# Nanobody substitutions against a metagenomic tail protein

Our target was a tail protein from metagenomes, or possibly one domain of it: MANRMLRWYIEGQIGRPKTEVAGTHTLDVDYIPVRVAMTARIASKGDDSTIVDITADNVSIFSDRPALDSQNVKVWTTIPGNVIRKDSVMRLDIVQVANLTYCRDLTIELELSEA

Our starting nanobody, numbered sequentially along the chain, was: QVQLQESGGGLVQAGGSLTLSCAVSGLTVSYYSMGWFRQAPGKEREFVAAIGSGIGNTYYTDSVKGRFTISRDNAKNTVFLQMNSLKPEDTAVYYCAALRPGLGKYYDDPSKYKYWGQGTQVTVSS

Structure prediction before any mutation:
């Protein structure tokens, strides 16, 4: 059986912090997170990173939040493997943006396996 | 502008305790993995402790496990290192640092840290 993938996509400039971007996903069973991929079509410029968070019922799933800086357009982050319970609401937040130009067209992909 | 400012260092007898503080401005500490490193004269800077962003897992070098505790106070934007049962080999300049975002598995690699404090001296007498 294939792992489940949750996707969020934000078109355009990632120009300001914002909670609950691109809608939410509700889990149909218990899952264990595997990894997240964070991809932008165009990199930002400057010293600051674009940092996101994914929460399950308002609790971050990360021990280190994924980020993109001016030197990359794709990163993935492994996740601690804590069980995320059925009916949890999965939300994407943008917690920090870059400081000169913004990255654009951001895709977040969370890979889950059934617990 | 990001600034990390350590304080709390000093002279202490072996077996004693100190609490180091790292006051941070220009970034939100809960968004960054934060670390403490130390450097004794003539030696390389070495990892002491780290606390992850988000859920806040903690990590320690073996020689300080059970004696040192890293923590943070998000409301004060401050990171702490509680050092108990101090030994003369703990004598060093202690540095607070912020890890480049997204590099949490490299918490013990000083080359992956973007922002550094100026350091605070800890001296443990026998």

Every structure and outcome here was computed, with effects judged by comparing predicted interfaces, and nothing was measured.

## I55R+L103A+D108R

With I55R+L103A+D108R, predicted binding rose far above that of the starting nanobody. In CDR2, Ile55 had packed against the target's Ser63 and Pro80. Arg55 kept the backbone hydrogen bond with Phe62, lay against Ser60 and Phe62, and added a hydrogen bond to the Ile61 backbone. Arginine's long stem and polar tip plausibly suited this loop.

In CDR3, Ala103 lost leucine's backbone bond to the target's Asp64, and position 108 made no lasting contact either way. No single substitution could take the credit, and all three went into our working design.

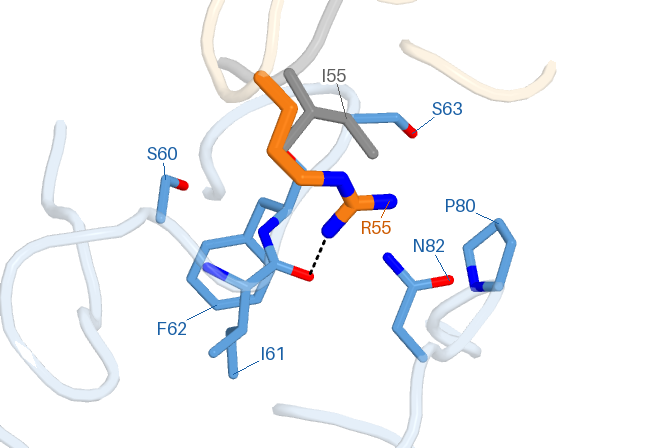
I55R beside the target's Ser60, Ile61, Phe62, Ser63 and Pro80, with the old side chain gray, the new one orange and target residues blue. The close-ups each come from a single predicted structure, whose polar contacts are dashed; the text goes by what most predictions agree on, which may be fewer bonds.

## S53H+G54P+Y59N

The binder with S53H+G54P+Y59N was expected to bind far less avidly than the working design, and had no reliable docked structure. In CDR2, Ser53 and Gly54 had both bonded to the target's Ser63 backbone, Ser53 also to Arg65, while Tyr59 grazed Ser63. Proline lacks a backbone NH and histidine is bulky, so either might have disrupted this pairing.

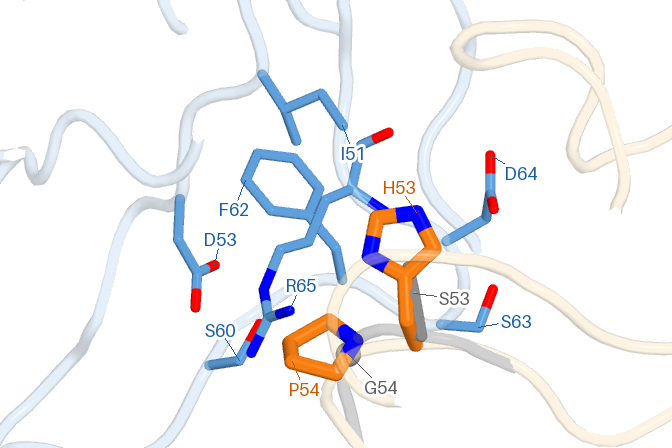
G54P and S53H, overlaid on the earlier pose, near the target's Phe62, Ser63, Asp64 and Arg65.

## K105G

The K105G variant was predicted to associate more readily than the working design. Lys105 in CDR3 had made no stable contact, whereas Gly105 hydrogen-bonded through its backbone to the target's Asp64, perhaps because glycine let the loop turn toward it.

The binder's Tyr31, Tyr32 and Ser53 also gained packing on the target's Gln96, Ile51 and Arg65, respectively. Its Gly102 lost a bond to Asp64, and its Asn57 eased away from Ser63. We carried K105G forward.

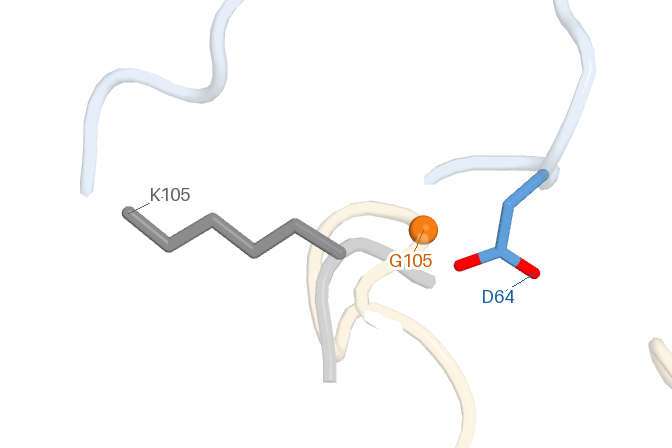
K105G beside the target's Asp64.

## A103L

Restoring leucine with A103L greatly weakened predicted binding. Both residues only brushed the target's Asp64, so the local contacts did not explain the drop. Elsewhere, the binder's Tyr31, Tyr32 and Ser53 lost their new packing while Asn57 settled back against the target's Ser63, suggesting a wider shift. Ala103 stayed.

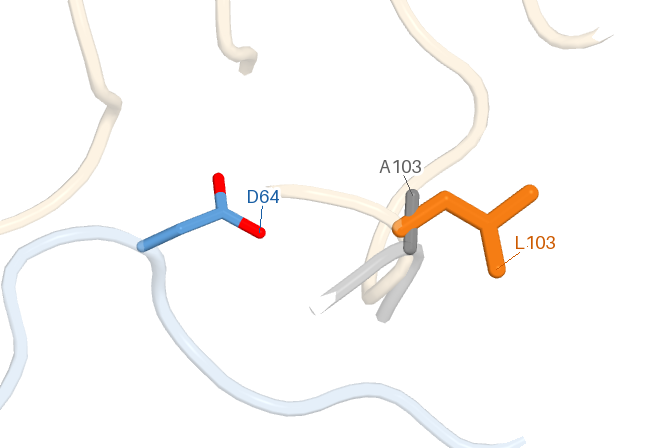
A103L beside the target's Asp64.

## Y107H

Y107H was predicted to make the binder far less potent at binding, and the complex could not be modelled with confidence. Tyr107 in CDR3 had packed on the target's Ser63 and hydrogen-bonded to its side chain and to the backbones of Ser63 and Asp64. Histidine is also aromatic and polar, but probably lacked the reach of tyrosine's hydroxyl.

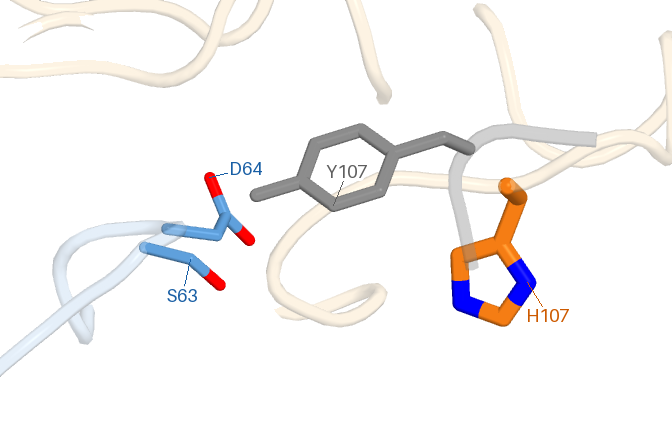
Y107H, overlaid on the earlier pose, near the target's Ser63 and Asp64.

## K114A

Predicted affinity after K114A stood far below that of the working design, with no dependable pose. Lys114, late in CDR3, had hydrogen-bonded to the backbone of the target's Asp47. Alanine offers neither the length nor the amine for that bond, which may have anchored this side of the interface.

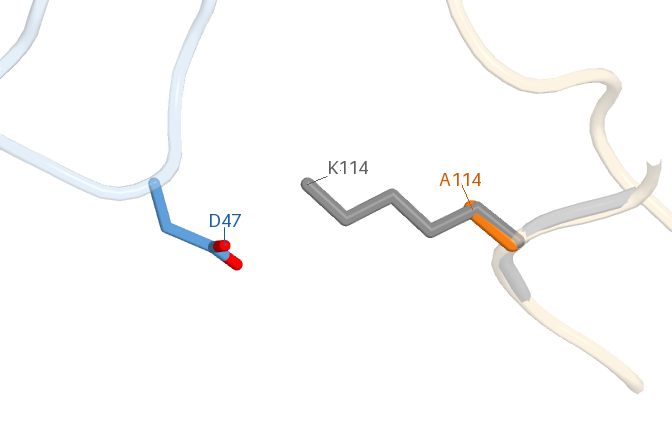
K114A, overlaid on the earlier pose, near the target's Asp47.

## G54E

After G54E, modelled binding fell steeply, and again no convincing complex emerged. Gly54 had paired its backbone with that of the target's Ser63. Both glutamate here and proline earlier added a side chain and restricted the backbone, so this spot likely needed glycine's small size or flexibility.

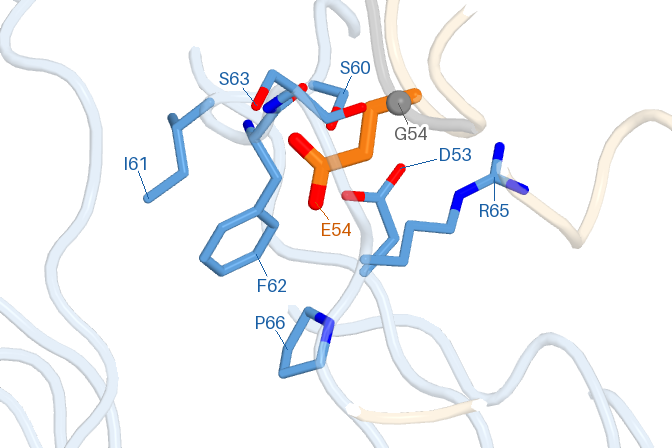
G54E, overlaid on the earlier pose, near the target's Asp53, Phe62, Ser63 and Arg65.

## N57D

The binder with N57D was expected to bind more avidly than the working design. This CDR2 substitution added a negative charge with little change in shape, and both residues made only glancing contact with the target's Ser63. The binder's Ser53, however, gained a hydrogen bond to the target's Asp64, so the benefit may have come indirectly, through the loop's positioning. N57D joined the working design.

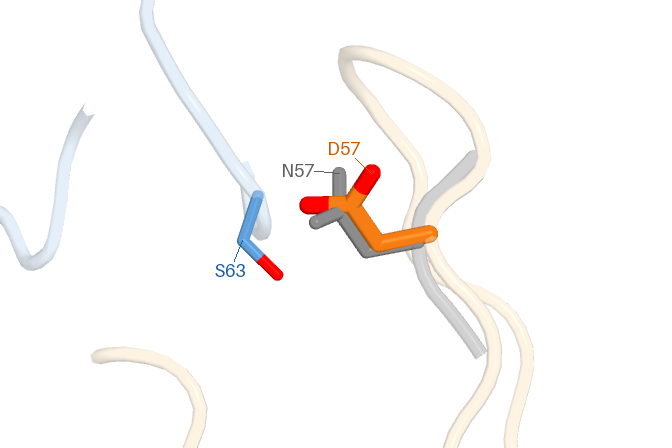
N57D beside the target's Ser63.

## P101L

In the model, the P101L variant associated far less readily than the working design. Pro101 in CDR3 had rested on the target's Ser49 and Ile51, and leucine kept only Ile51. The binder's Ala103 gained a backbone bond to Asp64, but its Tyr32 lost the bond to Gln96, and its Ser53 lost a bond and packing with Arg65. Proline's rigid ring probably shaped the loop as well as filling space.

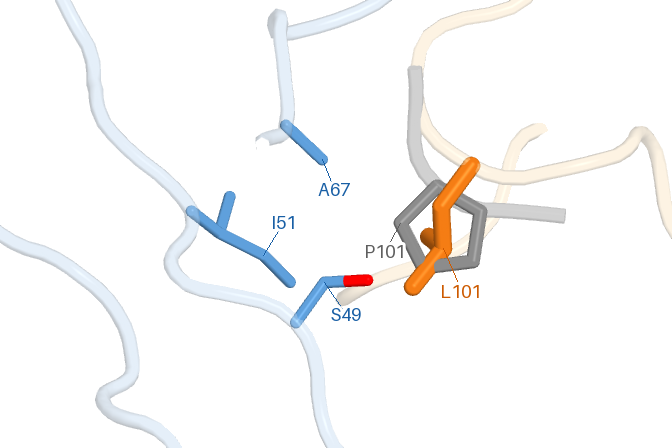
P101L near the target's Ser49, Ile51 and Ala67.

## G102D

G102D sharply weakened computed binding. Gly102 in CDR3 had skimmed the target's stretch from Asp64 to Ala67, whereas aspartate put a negative charge near the target's Asp69, where repulsion may have added to the cost of a side chain. The binder's Asp57 and Tyr107 found new contacts, but Tyr107 lost its bond to the target's Ser63 backbone, and Ser53 lost its bond to Asp64 and packing on Arg65.

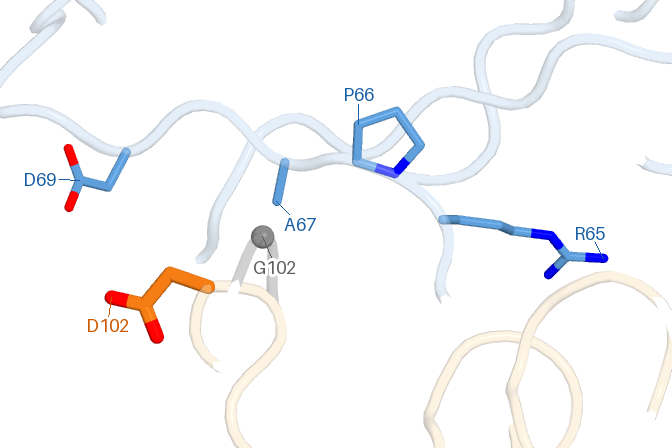
G102D near the target's Arg65, Pro66, Ala67 and Asp69.

## G52N+L99N+Y107D

G52N+L99N+Y107D was predicted to leave a far less potent binder, with no trustworthy placement on the target. Gly52 in CDR2 and Leu99 in CDR3 had only lightly touched the target's Ser63 and Asp64, respectively, while Tyr107 had hydrogen-bonded to both. Given the histidine result, losing tyrosine was a plausible cause, though the three substitutions were not separated.

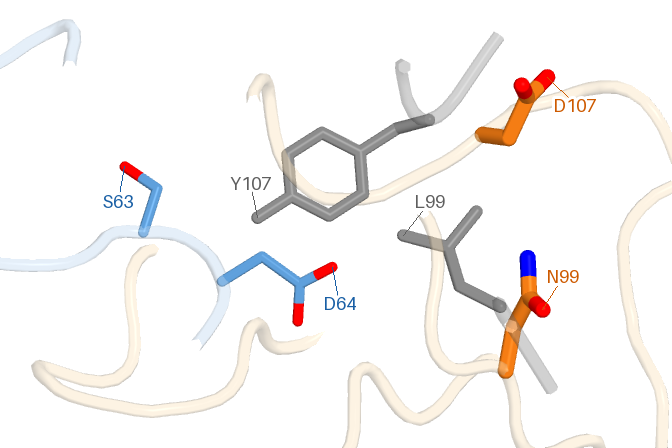
Y107D and L99N near the target's Ser63 and Asp64.

## G102Y

Computed affinity after G102Y stood below that of the working design. Despite its large ring, tyrosine merely grazed the target's Asp64, Arg65 and Ala67. The binder's Tyr32 gained packing on Gln96, but its Gly105 lost the backbone bond to Asp64. Even an uncharged side chain seemed to disturb this turn.

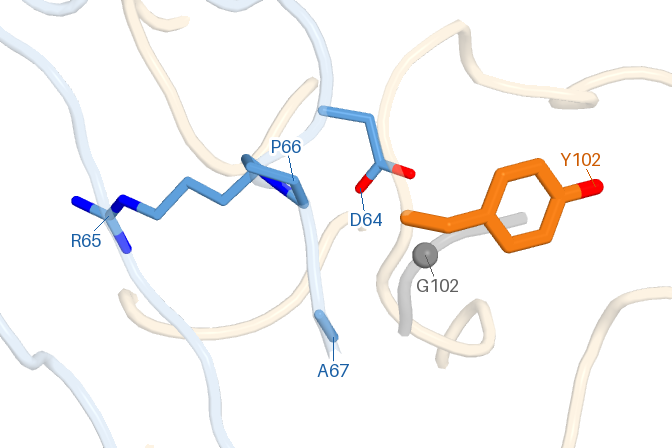
G102Y near the target's Asp64, Arg65, Pro66 and Ala67.

## G102R

With G102R, modelled binding moved downward. Where glycine had made only light contact, arginine formed a salt bridge with the target's Asp69, packed on Ala67 and Val75, and hydrogen-bonded to the Val73 backbone. These attractive contacts did not explain the decline. Since acidic, aromatic and basic replacements all fared worse, the loop probably favored glycine's conformational freedom.

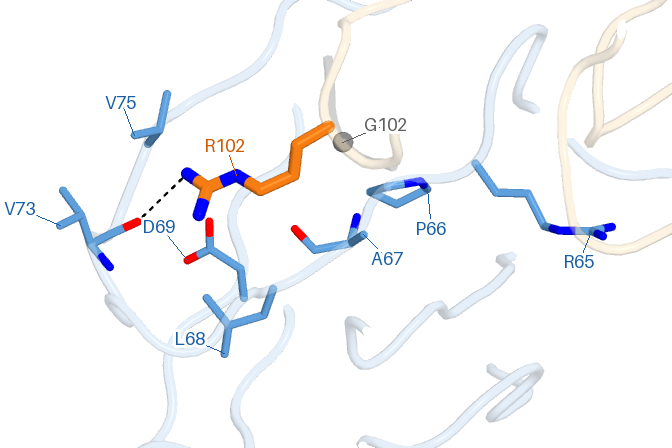
G102R near the target's Ala67, Asp69, Val73 and Val75.

## R55G

The binder with R55G was expected to bind far less avidly than the working design, and its position on the target became uncertain. Glycine could in principle keep the backbone bond to the target's Phe62, but had no side chain to lie along Ser60 and Phe62 or reach Ile61. This supported a role for arginine, although it did not test arginine against the original isoleucine.

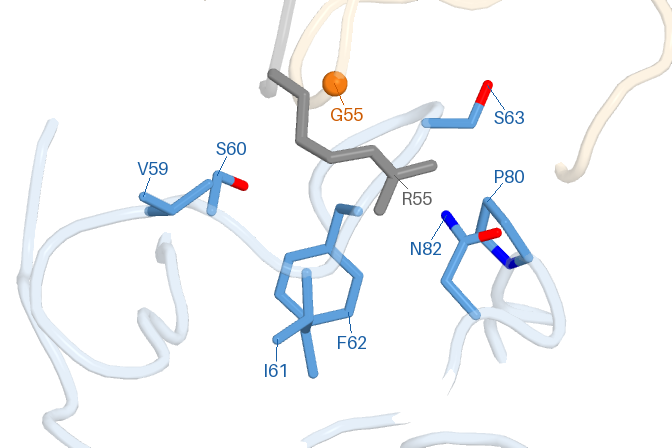
R55G near the target's Ser60, Ile61, Phe62 and Ser63.

## A103R

The A103R variant was predicted to associate about as readily as the working design. Alanine had scarcely met the target's Asp64, while arginine reached Asp69 to form a salt bridge. The binder's Pro101 gained packing on Ala67, and its Gly102 gained backbone bonds to Asp64 and Arg65, but its Ser53 and Gly105 lost their bonds to Asp64. Gains and losses apparently balanced, and we kept alanine.

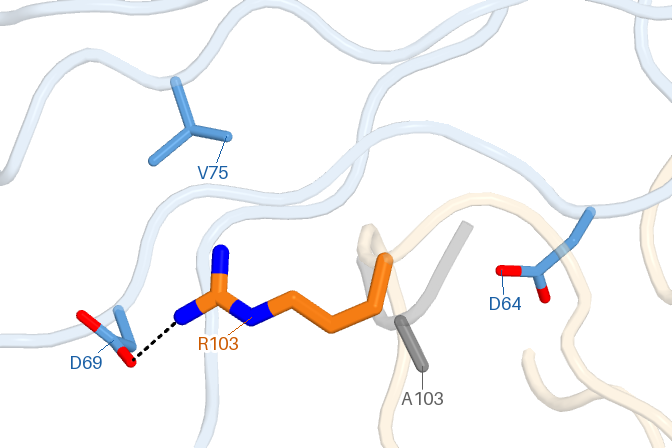
A103R near the target's Asp64, Asp69 and Val75.

## A103L+Y106L+P110E

A103L+Y106L+P110E left predicted binding about where it was. Leu103 made a backbone bond to the target's Asp64, while CDR3 positions 106 and 110 had no persistent contact before or after. The binder's Pro101 and Gly102 gained the same contacts as with A103R, and Gly105 again lost its bond. Leucine's earlier cost thus seemed to depend on the surrounding sequence, which now also included Asp57. We kept none of the three.

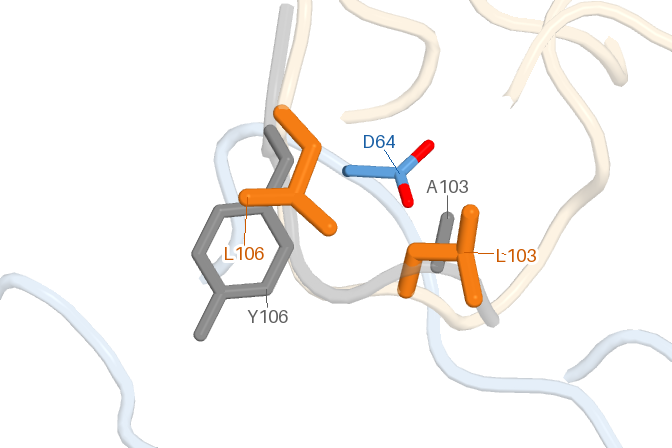
A103L and Y106L near the target's Asp64.

## S53N

S53N was predicted to make the binder less potent at binding. Asparagine preserved serine's contacts with the target's Ser63 and Arg65 but lost the hydrogen bond to Asp64, and the binder's Tyr32 lost its bond to Gln96. Serine's short hydroxyl seemed to fit this closely bonded spot better than a longer amide.

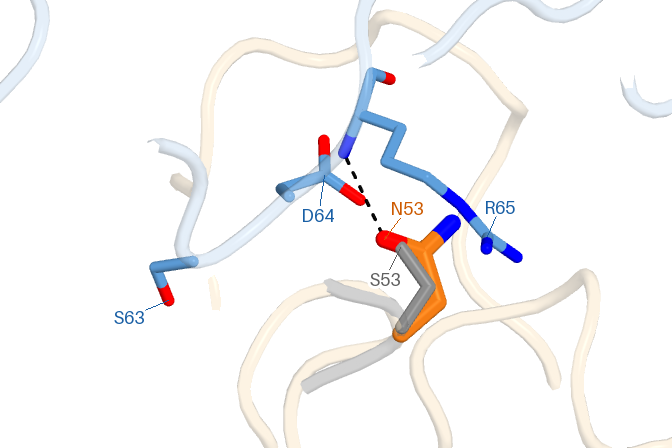
S53N near the target's Ser63, Asp64 and Arg65.

## G104Y

Predicted affinity after G104Y stood far below that of the working design. Gly104 in CDR3 had hydrogen-bonded through its backbone to the target's Asp64. Tyrosine exchanged that bond for packing on Asp64, Thr77, Ile79 and Pro80, and the binder's Ser53 lost its packing on Arg65. The added surface apparently could not replace a well-placed backbone bond.

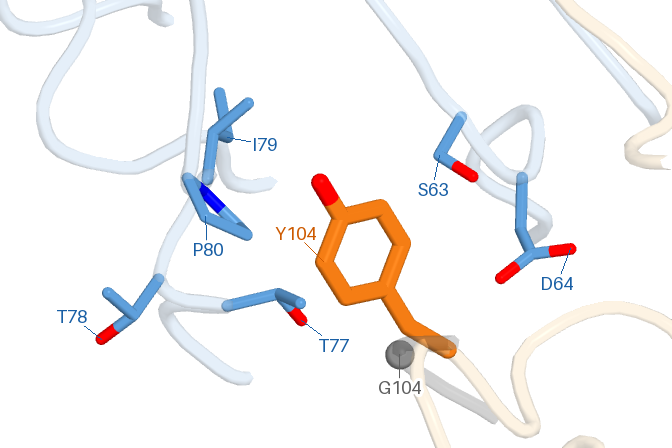
G104Y near the target's Asp64, Thr77, Ile79 and Pro80.

## What this target wants from a binder

The best design carried I55R+N57D+L103A+K105G+D108R. It had a confidently modelled interface and was predicted to bind far better than the start.

Its sequence was: QVQLQESGGGLVQAGGSLTLSCAVSGLTVSYYSMGWFRQAPGKEREFVAAIGSGRGDTYYTDSVKGRFTISRDNAKNTVFLQMNSLKPEDTAVYYCAALRPGAGGYYRDPSKYKYWGQGTQVTVSS

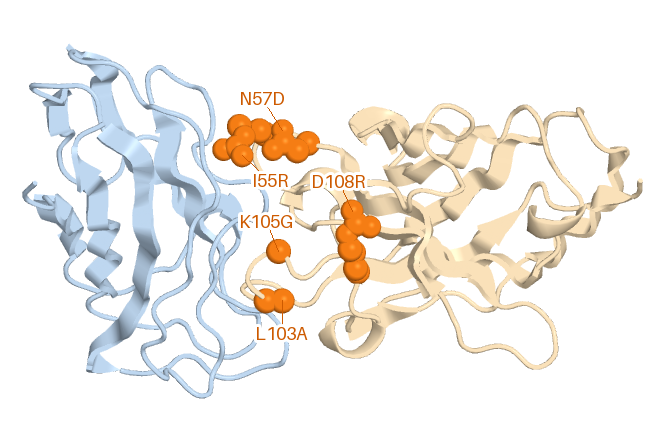
The final complex, with the target pale blue, the binder pale orange and side chains that differ from the start as orange spheres.

The predictions favored a binder that gripped the target's loop from Ser60 to Arg65, largely through hydrogen bonds involving backbone atoms. In CDR2, that meant a small hydroxyl at Ser53, no side chain at Gly54, the long reach of Arg55 and, for less obvious reasons, an acidic Asp57. In CDR3, it meant a rigid Pro101, glycines at 102, 104 and 105, the last two bonding to the target's Asp64, and Tyr107's hydroxyl. Position 103 favored alanine over leucine alone, but tolerated arginine.

Around this core, the binder's Lys114 reached the target's Asp47 backbone. CDR1, never varied, contributed hydrogen bonds from Ser30 and Ser33 to the target's Arg65 and Asp64, with Tyr31 and Tyr32 meeting Val95 and Gln96.

The predictions argued against adding side chains at binder positions 54, 102 and 104, shortening Arg55, Tyr107 or Lys114, and placing an acid near the target's Asp69. Even new salt bridges and extra packing brought no predicted gain when they came at the expense of the compact CDR3 loop.